# Designing a minibinder for an Alloscardovia macacae ABC transporter ATP-binding protein

Target sequence: MLGVDMYLDTIVDNLSGGQRRRLDILCAAIGKPALLVLDEPTSGIDSEGRAVIWDFIRCLRSEGSAILATTHNLSEAEMFADVLMVMKEGKISFEGRVKDVIARLGEYKRINIINPSKRIIMLFEESGLSYKLSGMSITAIGNEVKVNQLCELIRDESDVIDVFLDSARLEDVLTVNTGMEM

Starting binder: GKKSPKEARKELLKRIKKVFESKGYLKKLKKSKKIPFFLVLYGPATPEFIKLAPKVAERIAKKAEEVLKS

Predicted complex (target, then binder):
């Protein structure tokens, strides 16, 4: 059993250390509460330990507990959440069922370029696709036709290309700020 | 308010829990034959988010009712 921060009604997360957190989850979960409130239950835990914690939480959910959790890891939200609410810059930027977003992800492709030239950035702007500049990269998502068109334009312009094309993930949709209504 | 991010998240979660309790939602969850939901909140909680807690809680409760209804 692995760490968690809080539980319904009787537990305040004032513990430190991953082991004590994990024991607290186990002890509180024995009562099978109607609602579990978990504050970043996998924070500071390695990838193998994170999987164990989420599997345990999923079991609690299947046994009848409603789960309210926070996380900064959208891949975990994609894998485990039914409903997601994203809070950004003092606002709710998204809310909806994760399965509805995933069902629409097949409509979207992702294109990513590392160290884009000014010309490449201009092509992204001219494409009409929602995009984000972040550090050393530019990422856009859009329908397959538009993304493929942008990719072809980039190939025509670039002598050196690390163009990454793949399926859009939940994190891409929510971080590129598409205005996507779900 | 200059609450830490952890303190802000705790307060937000506390207010959300109160909405679930005040609406009788916990009793509905216990009686439902549908699979209970797993809700995830993503993003840093800030003092601004604490001010949003009543609105966030109401939207969460509405979404939970939709999940239980479908």

Every structure and outcome here comes from computational prediction, not measurement.

## Candidate 1

Q: Binder L12 and F49 touch target M87, while binder L26 rests on target A34 and L35. What's the predicted effect of L12E/L26F/F49L on binding?

A: Negative. The model finds no reliable pose. Placing glutamate against a nonpolar methionine may contribute. The starting binder remains the parent sequence.

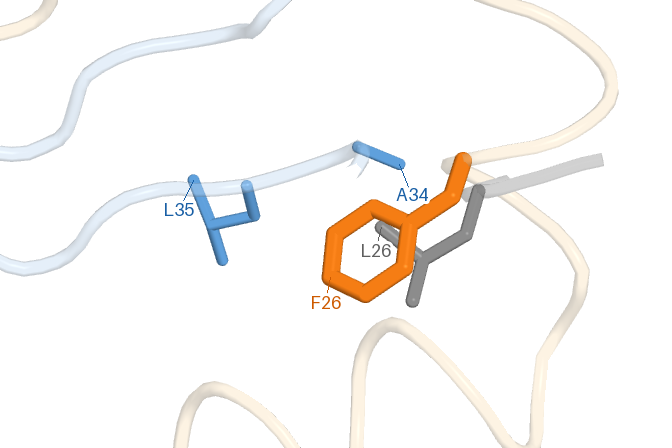
Binder L26F near target A34 and L35, with the old side chain gray, the new one orange and target residues blue. Throughout, dashed lines are the polar contacts of just the one model drawn; the text counts only contacts that most of the models share.

## Candidate 2

Q: Binder K17 has no steady partner, F37 touches target D82, and Y42 touches target H72. Suppose someone swaps in K17R/F37Y/Y42F. Is that a predicted upgrade?

A: No, a downgrade. The placement is uncertain, so contacts cannot explain why these conservative mutations fail together.

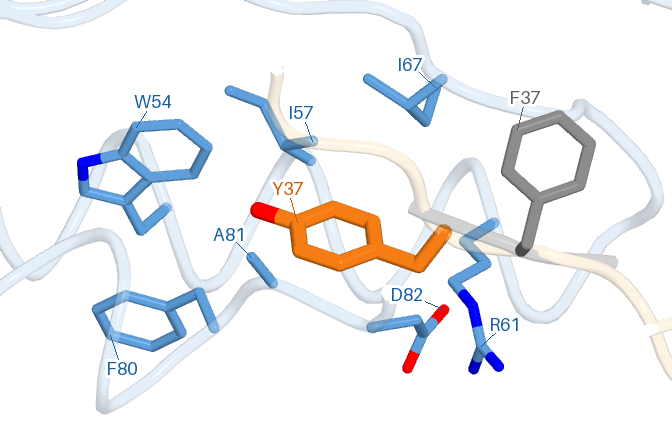
F37Y near target W54, R61 and F80.

## Candidate 3

Q: Binder L13 nestles against target V37, D39, L68 and T70, while binder K17 lacks a lasting contact. Would L13I/K17R hurt the modelled grip?

A: Yes, it is predicted to weaken binding, and no convincing complex forms. Isoleucine branches nearer the backbone and may fit leucine's niche poorly, though K17R could also matter.

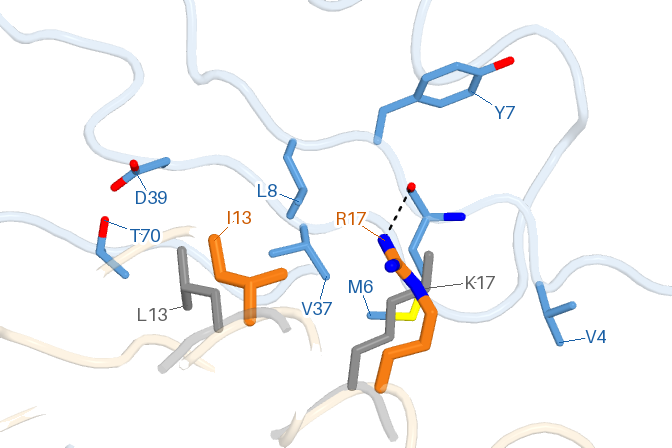
L13I/K17R near target V37, D39 and T70.

## Candidate 4

Q: Binder L26 meets target A34 and L35, and binder F38 grazes target I67, A69 and V83. Give me a call on L26Y/F38Y: keep, cut, or indifferent?

A: Cut; predicted binding worsens, with no dependable pose. Both mutations bring hydroxyls to nonpolar surfaces, possibly without hydrogen-bond partners.

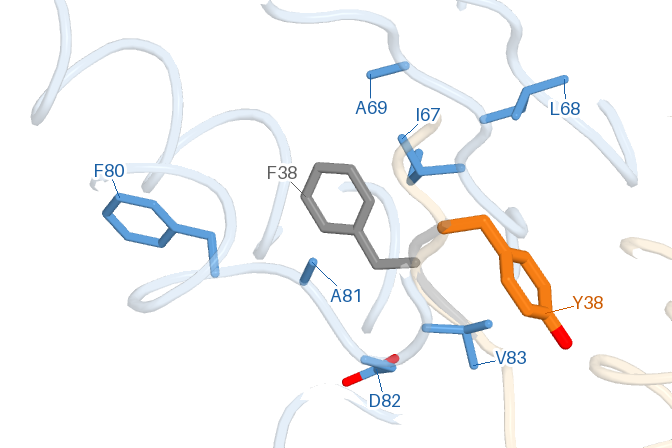
F38Y near target I67, A69 and V83.

## Candidate 5

Q: Binder L26 touches target A34 and L35, and L39 brushes target A69, V83 and L84. Binder F49 meets target M87, and V56 meets target M85 and I92. Does L26D/L39K/F49Y/V56W lose predicted affinity?

A: Yes, it does, and the docking is unresolved. New charges on hydrophobic patches and a bulky tryptophan are all plausible causes.

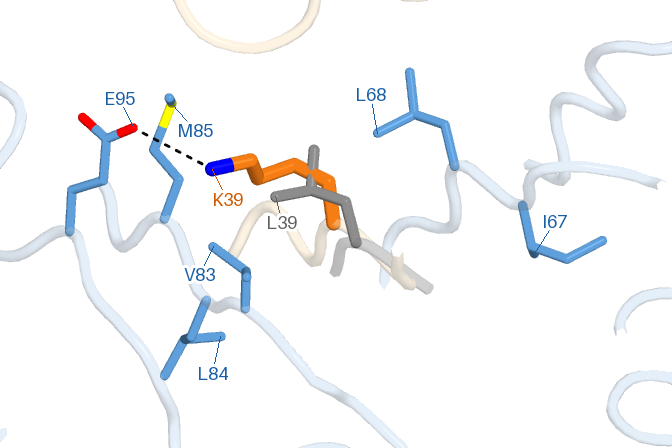
L39K near target L68, V83 and L84.

## Candidate 6

Q: Binder L13 sits on target V37, D39, L68 and T70, and binder V40 skims target A69, T71 and M85. What's the expected effect of L13K/V40Y?

A: Negative. No trustworthy pose emerges. Lysine could pair with target D39, but perhaps loses too much nonpolar packing, and tyrosine may be oversized.

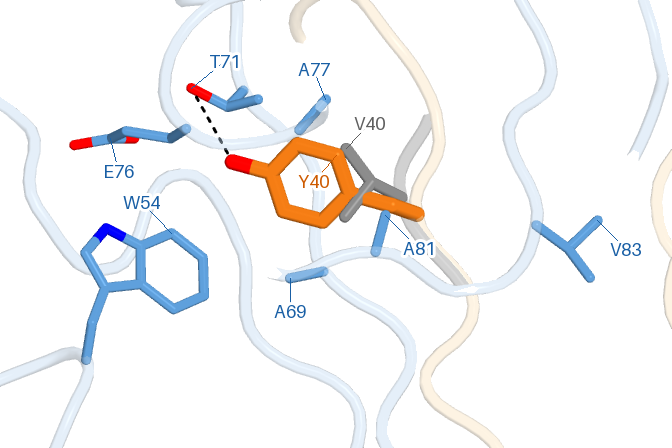
V40Y near target A69, T71 and A77.

## Candidate 7

Q: The parent sequence still has L13 by target V37 and L68, and V40 lightly against target A69. Suppose someone tries L13Y/V40F. Is an upgrade predicted?

A: No, a downgrade, again without a clear pose. Hydrophobicity alone seems insufficient, as rings may crowd either site.

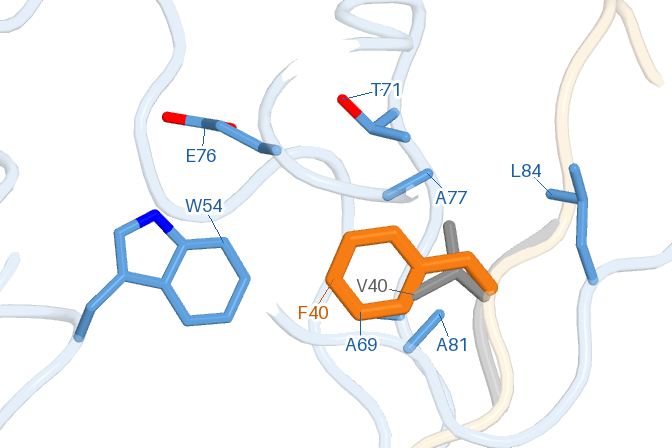
V40F near target A69, A77 and A81.

## Candidate 8

Q: Binder L13 covers the patch around target L68, and binder F37 touches target D82. Would L13S/F37W hurt the computed grip?

A: Yes, predicted binding weakens, and the model cannot place the binder confidently. Serine probably leaves that patch underfilled. Every replacement for L13 has lost, although never tested alone.

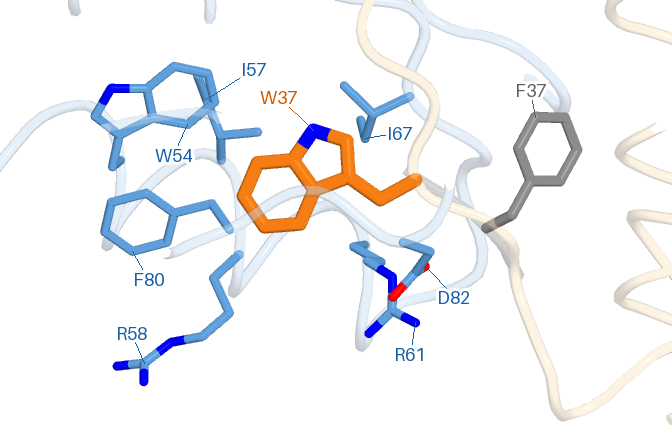
F37W near target W54, R61 and F80.

## Candidate 9

Q: Binder F37 contacts target D82, and F38 lightly meets target I67, A69 and V83. What's the call on F37M/F38V: keep, cut, or indifferent?

A: Cut; modelled binding worsens and the pose is doubtful. Removing both rings may leave this strand too little anchorage.

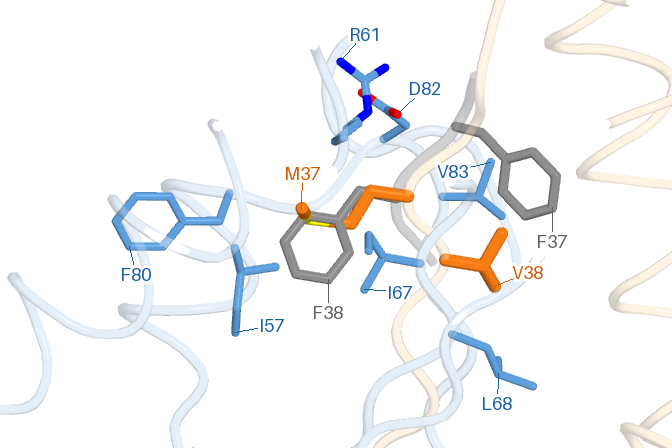
F37M/F38V near target I67, F80 and V83.

## Candidate 10

Q: Binder R9 forms salt bridges with target D39 and E40, and binder F37 leans on target D82. Is R9K/F37L expected to lose affinity?

A: Yes, a loss is predicted, with no settled pose. Lysine keeps the charge but may span two carboxylates less well than arginine. F37L's share is unknown.

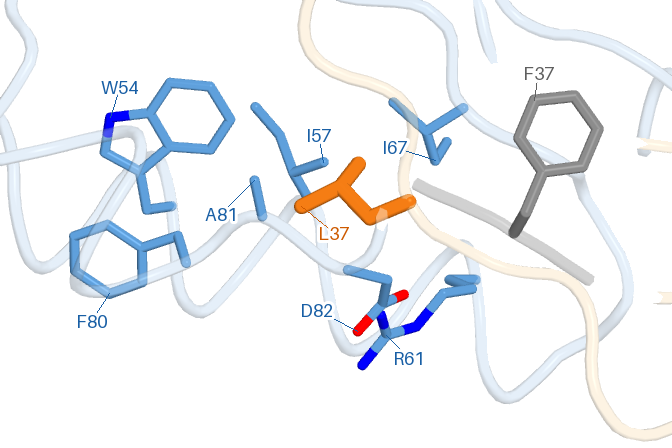
F37L near target I67, F80 and D82.

## Candidate 11

Q: Binder Y42 touches target H72, and binder F49 touches target M87. What's the predicted effect of Y42F/F49D?

A: Positive, and strongly so. F42 adds target L74 and V86, plus backbone hydrogen bonds with target M85 and M87. D49 still touches target M87 and hydrogen-bonds to the target's G90 backbone.

Losing the hydroxyl may let the ring enter a nonpolar recess and the strand pair up. Y42F also appears in losing candidate 2, however, so context matters. Both mutations join the parent sequence.

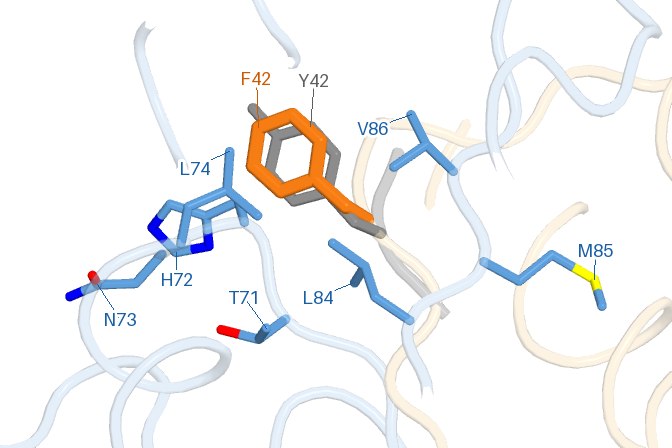
Y42F near target H72, L74 and V86.

## Candidate 12

Q: Binder F38 now fills a pocket lined by target W54, I57, I67, A69, F80 and A81. Binder D49 touches target M87 and bonds to target G90. Suppose someone swaps in F38S/D49E. Is that a modelled upgrade?

A: No, a downgrade. S38 keeps its backbone bonds to target D82 and V83 but loses the packing, while E49 retains the bond to target G90. The emptied pocket is the likelier cause.

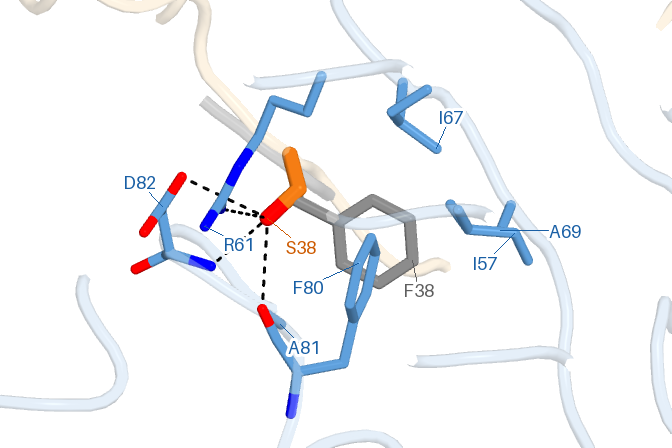
F38S near target I57, I67 and F80.

## Candidate 13

Q: Binder F38 occupies that same pocket, and D49 bonds to target G90. Would F38L/D49M hurt the predicted grip?

A: Yes, it is expected to weaken binding. L38 no longer reaches target I57 or A69. M49 touches target M87 and G90, but its side chain cannot replace the hydrogen bond. Either loss could matter.

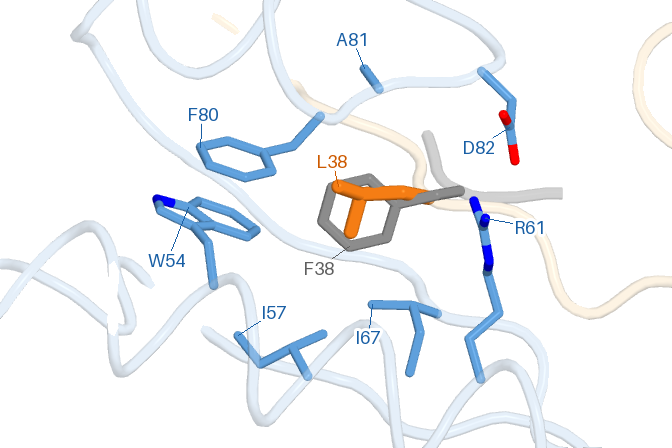
F38L near target W54, I57 and F80.

## Candidate 14

Q: Binder K17 touches target V37, and V40 touches target T71, A77, A81 and L84. Binder L52 meets target M87, G90 and K91, while V67 has no regular partner. Keep, cut, or indifferent on K17Y/V40I/L52Q/V67M?

A: Keep; predicted binding improves. Y17 lies on target L35, I40 reaches target W54 and keeps its backbone pairing, and M67 meets target D82. Q52 makes only glancing contact. Added nonpolar surface may outweigh that loss. All four enter the parent sequence.

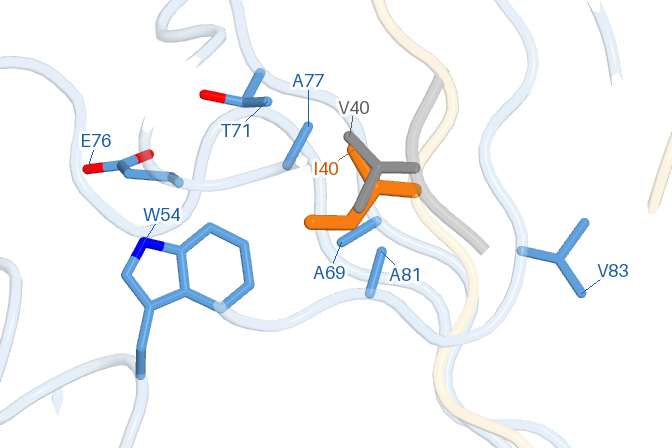
V40I near target W54, A77 and A81.

## Candidate 15

Q: Binder R9 salt-bridges target D39, and I35 touches target R61. Binder P36 meets target R61, G64 and A66, and M67 touches target D82. Does R9F/I35L/P36W/M67I lose modelled affinity?

A: Yes, a large loss is predicted, and the pose shifts. W36 takes over the pocket at target W54 and F80, L35 pairs with the target's I67 backbone, and binder I67 meets target R97. F9 cannot form the salt bridge. That loss and the displaced strand probably outweigh the new packing.

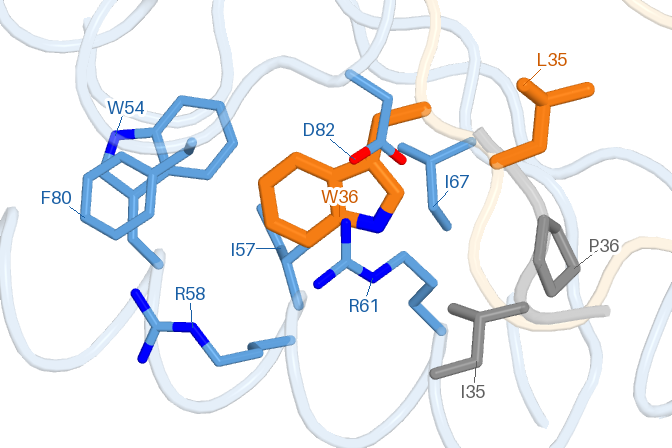
P36W/I35L near target W54, R61 and F80, with the old binder laid onto the new pose.

## Candidate 16

Q: Binder L12 grazes target M87. Binder L39 touches target L68 and V83 and pairs with the backbone of target I67 and A69. What's the computed effect of L12F/L39I?

A: Positive. F12 settles against target M87. I39 now faces target W54, A77, A81 and L84 and pairs with target V83 and M85, much as binder I40 did. The strand apparently slides by one residue. Better packing at either site could explain the gain, and both mutations join the parent sequence.

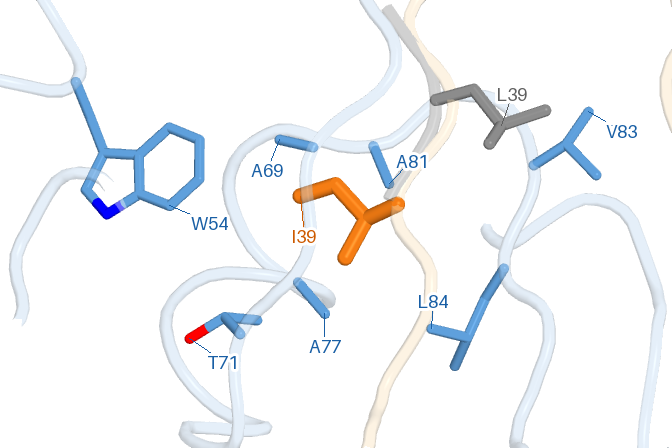
L39I near target W54, A77 and L84.

## Candidate 17

Q: Binder R9 salt-bridges target D39, I16 brushes target L68, and Y17 rests on target L35. Binder P36 touches target A66 and pairs with target I67. Suppose someone makes R9N/I16V/Y17K/P36R. Is an upgrade expected?

A: No, a large predicted downgrade. N9 offers target D39 only a neutral hydrogen bond, V16 touches target L68, and K17 moves to target V37. R36 loses the backbone pairing and sits against target R61, a like charge. Both large losses replace R9 and P36, suggesting that at least one matters.

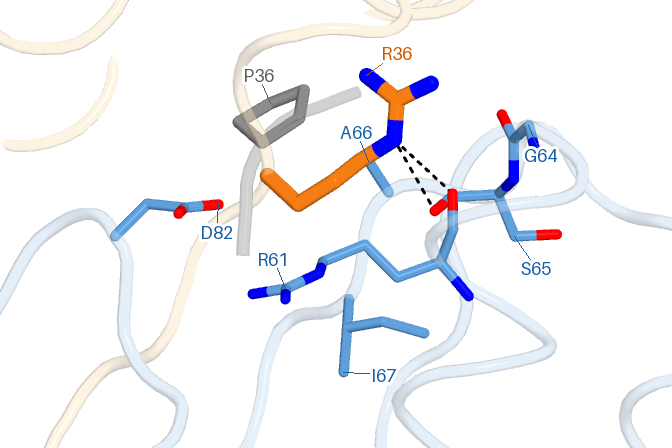
P36R near target R61, G64 and A66.

## Candidate 18

Q: Binder I35 lies along target R61, G64, S65 and A66. Binder F37 now holds the pocket at target W54, I57, R61, I67 and F80, while T46 has no steady contact. Would I35K/F37I/T46N hurt the modelled grip?

A: No, it is predicted to improve it. K35 stays beside target R61, G64 and S65, and N46 still lacks a partner. I37 keeps its backbone bonds to target D82 and V83 but packs only against target R61 and I67. Binder R9 regains target E40, and binder L13 regains target L68.

Isoleucine favors strands, but the reduced pocket packing leaves the gain largely unexplained. All three mutations are carried forward.

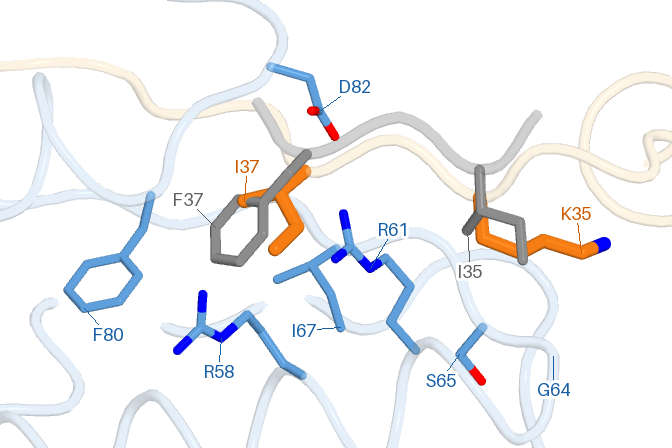
F37I/I35K near target R61, I67 and F80.

## What this target wants

Candidate 18 is the best design, with a confidently modelled interface and far better predicted binding than the start.

Final binder: GKKSPKEARKEFLKRIYKVFESKGYLKKLKKSKKKPIFIILFGPANPEDIKQAPKVAERIAKKAEEMLKS

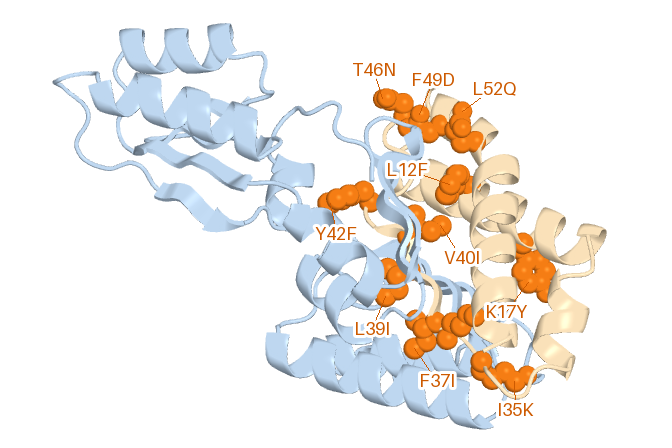
The final complex, with the target pale blue, the binder pale orange and side chains that differ from the start as orange spheres.

The predictions favor a hydrophobic strand around binder positions 37–41, hydrogen-bonded between the target's I67–T71 and D82–M87 backbones. Isoleucine suits binder 37, 39 and 40, with I39 reaching target W54 and F80. Binder F38 covers target L68, L41 meets target L74 and L170, and F42 rests on target H72.

On the first helix, they favor arginine at 9 for target D39, leucine at 13 for target V37 and L68, and aromatics at 12 and 17 for target M87 and L35. On the last helix, aspartate suits 49 beside target G90, nonpolar V56 and I60 cover target M85, and R59 salt-bridges target E95.

They disfavor replacing binder R9, L13 or P36, shrinking F38, and putting charges on hydrophobic patches. Each candidate combines mutations and the strand can slide, so these preferences depend on context.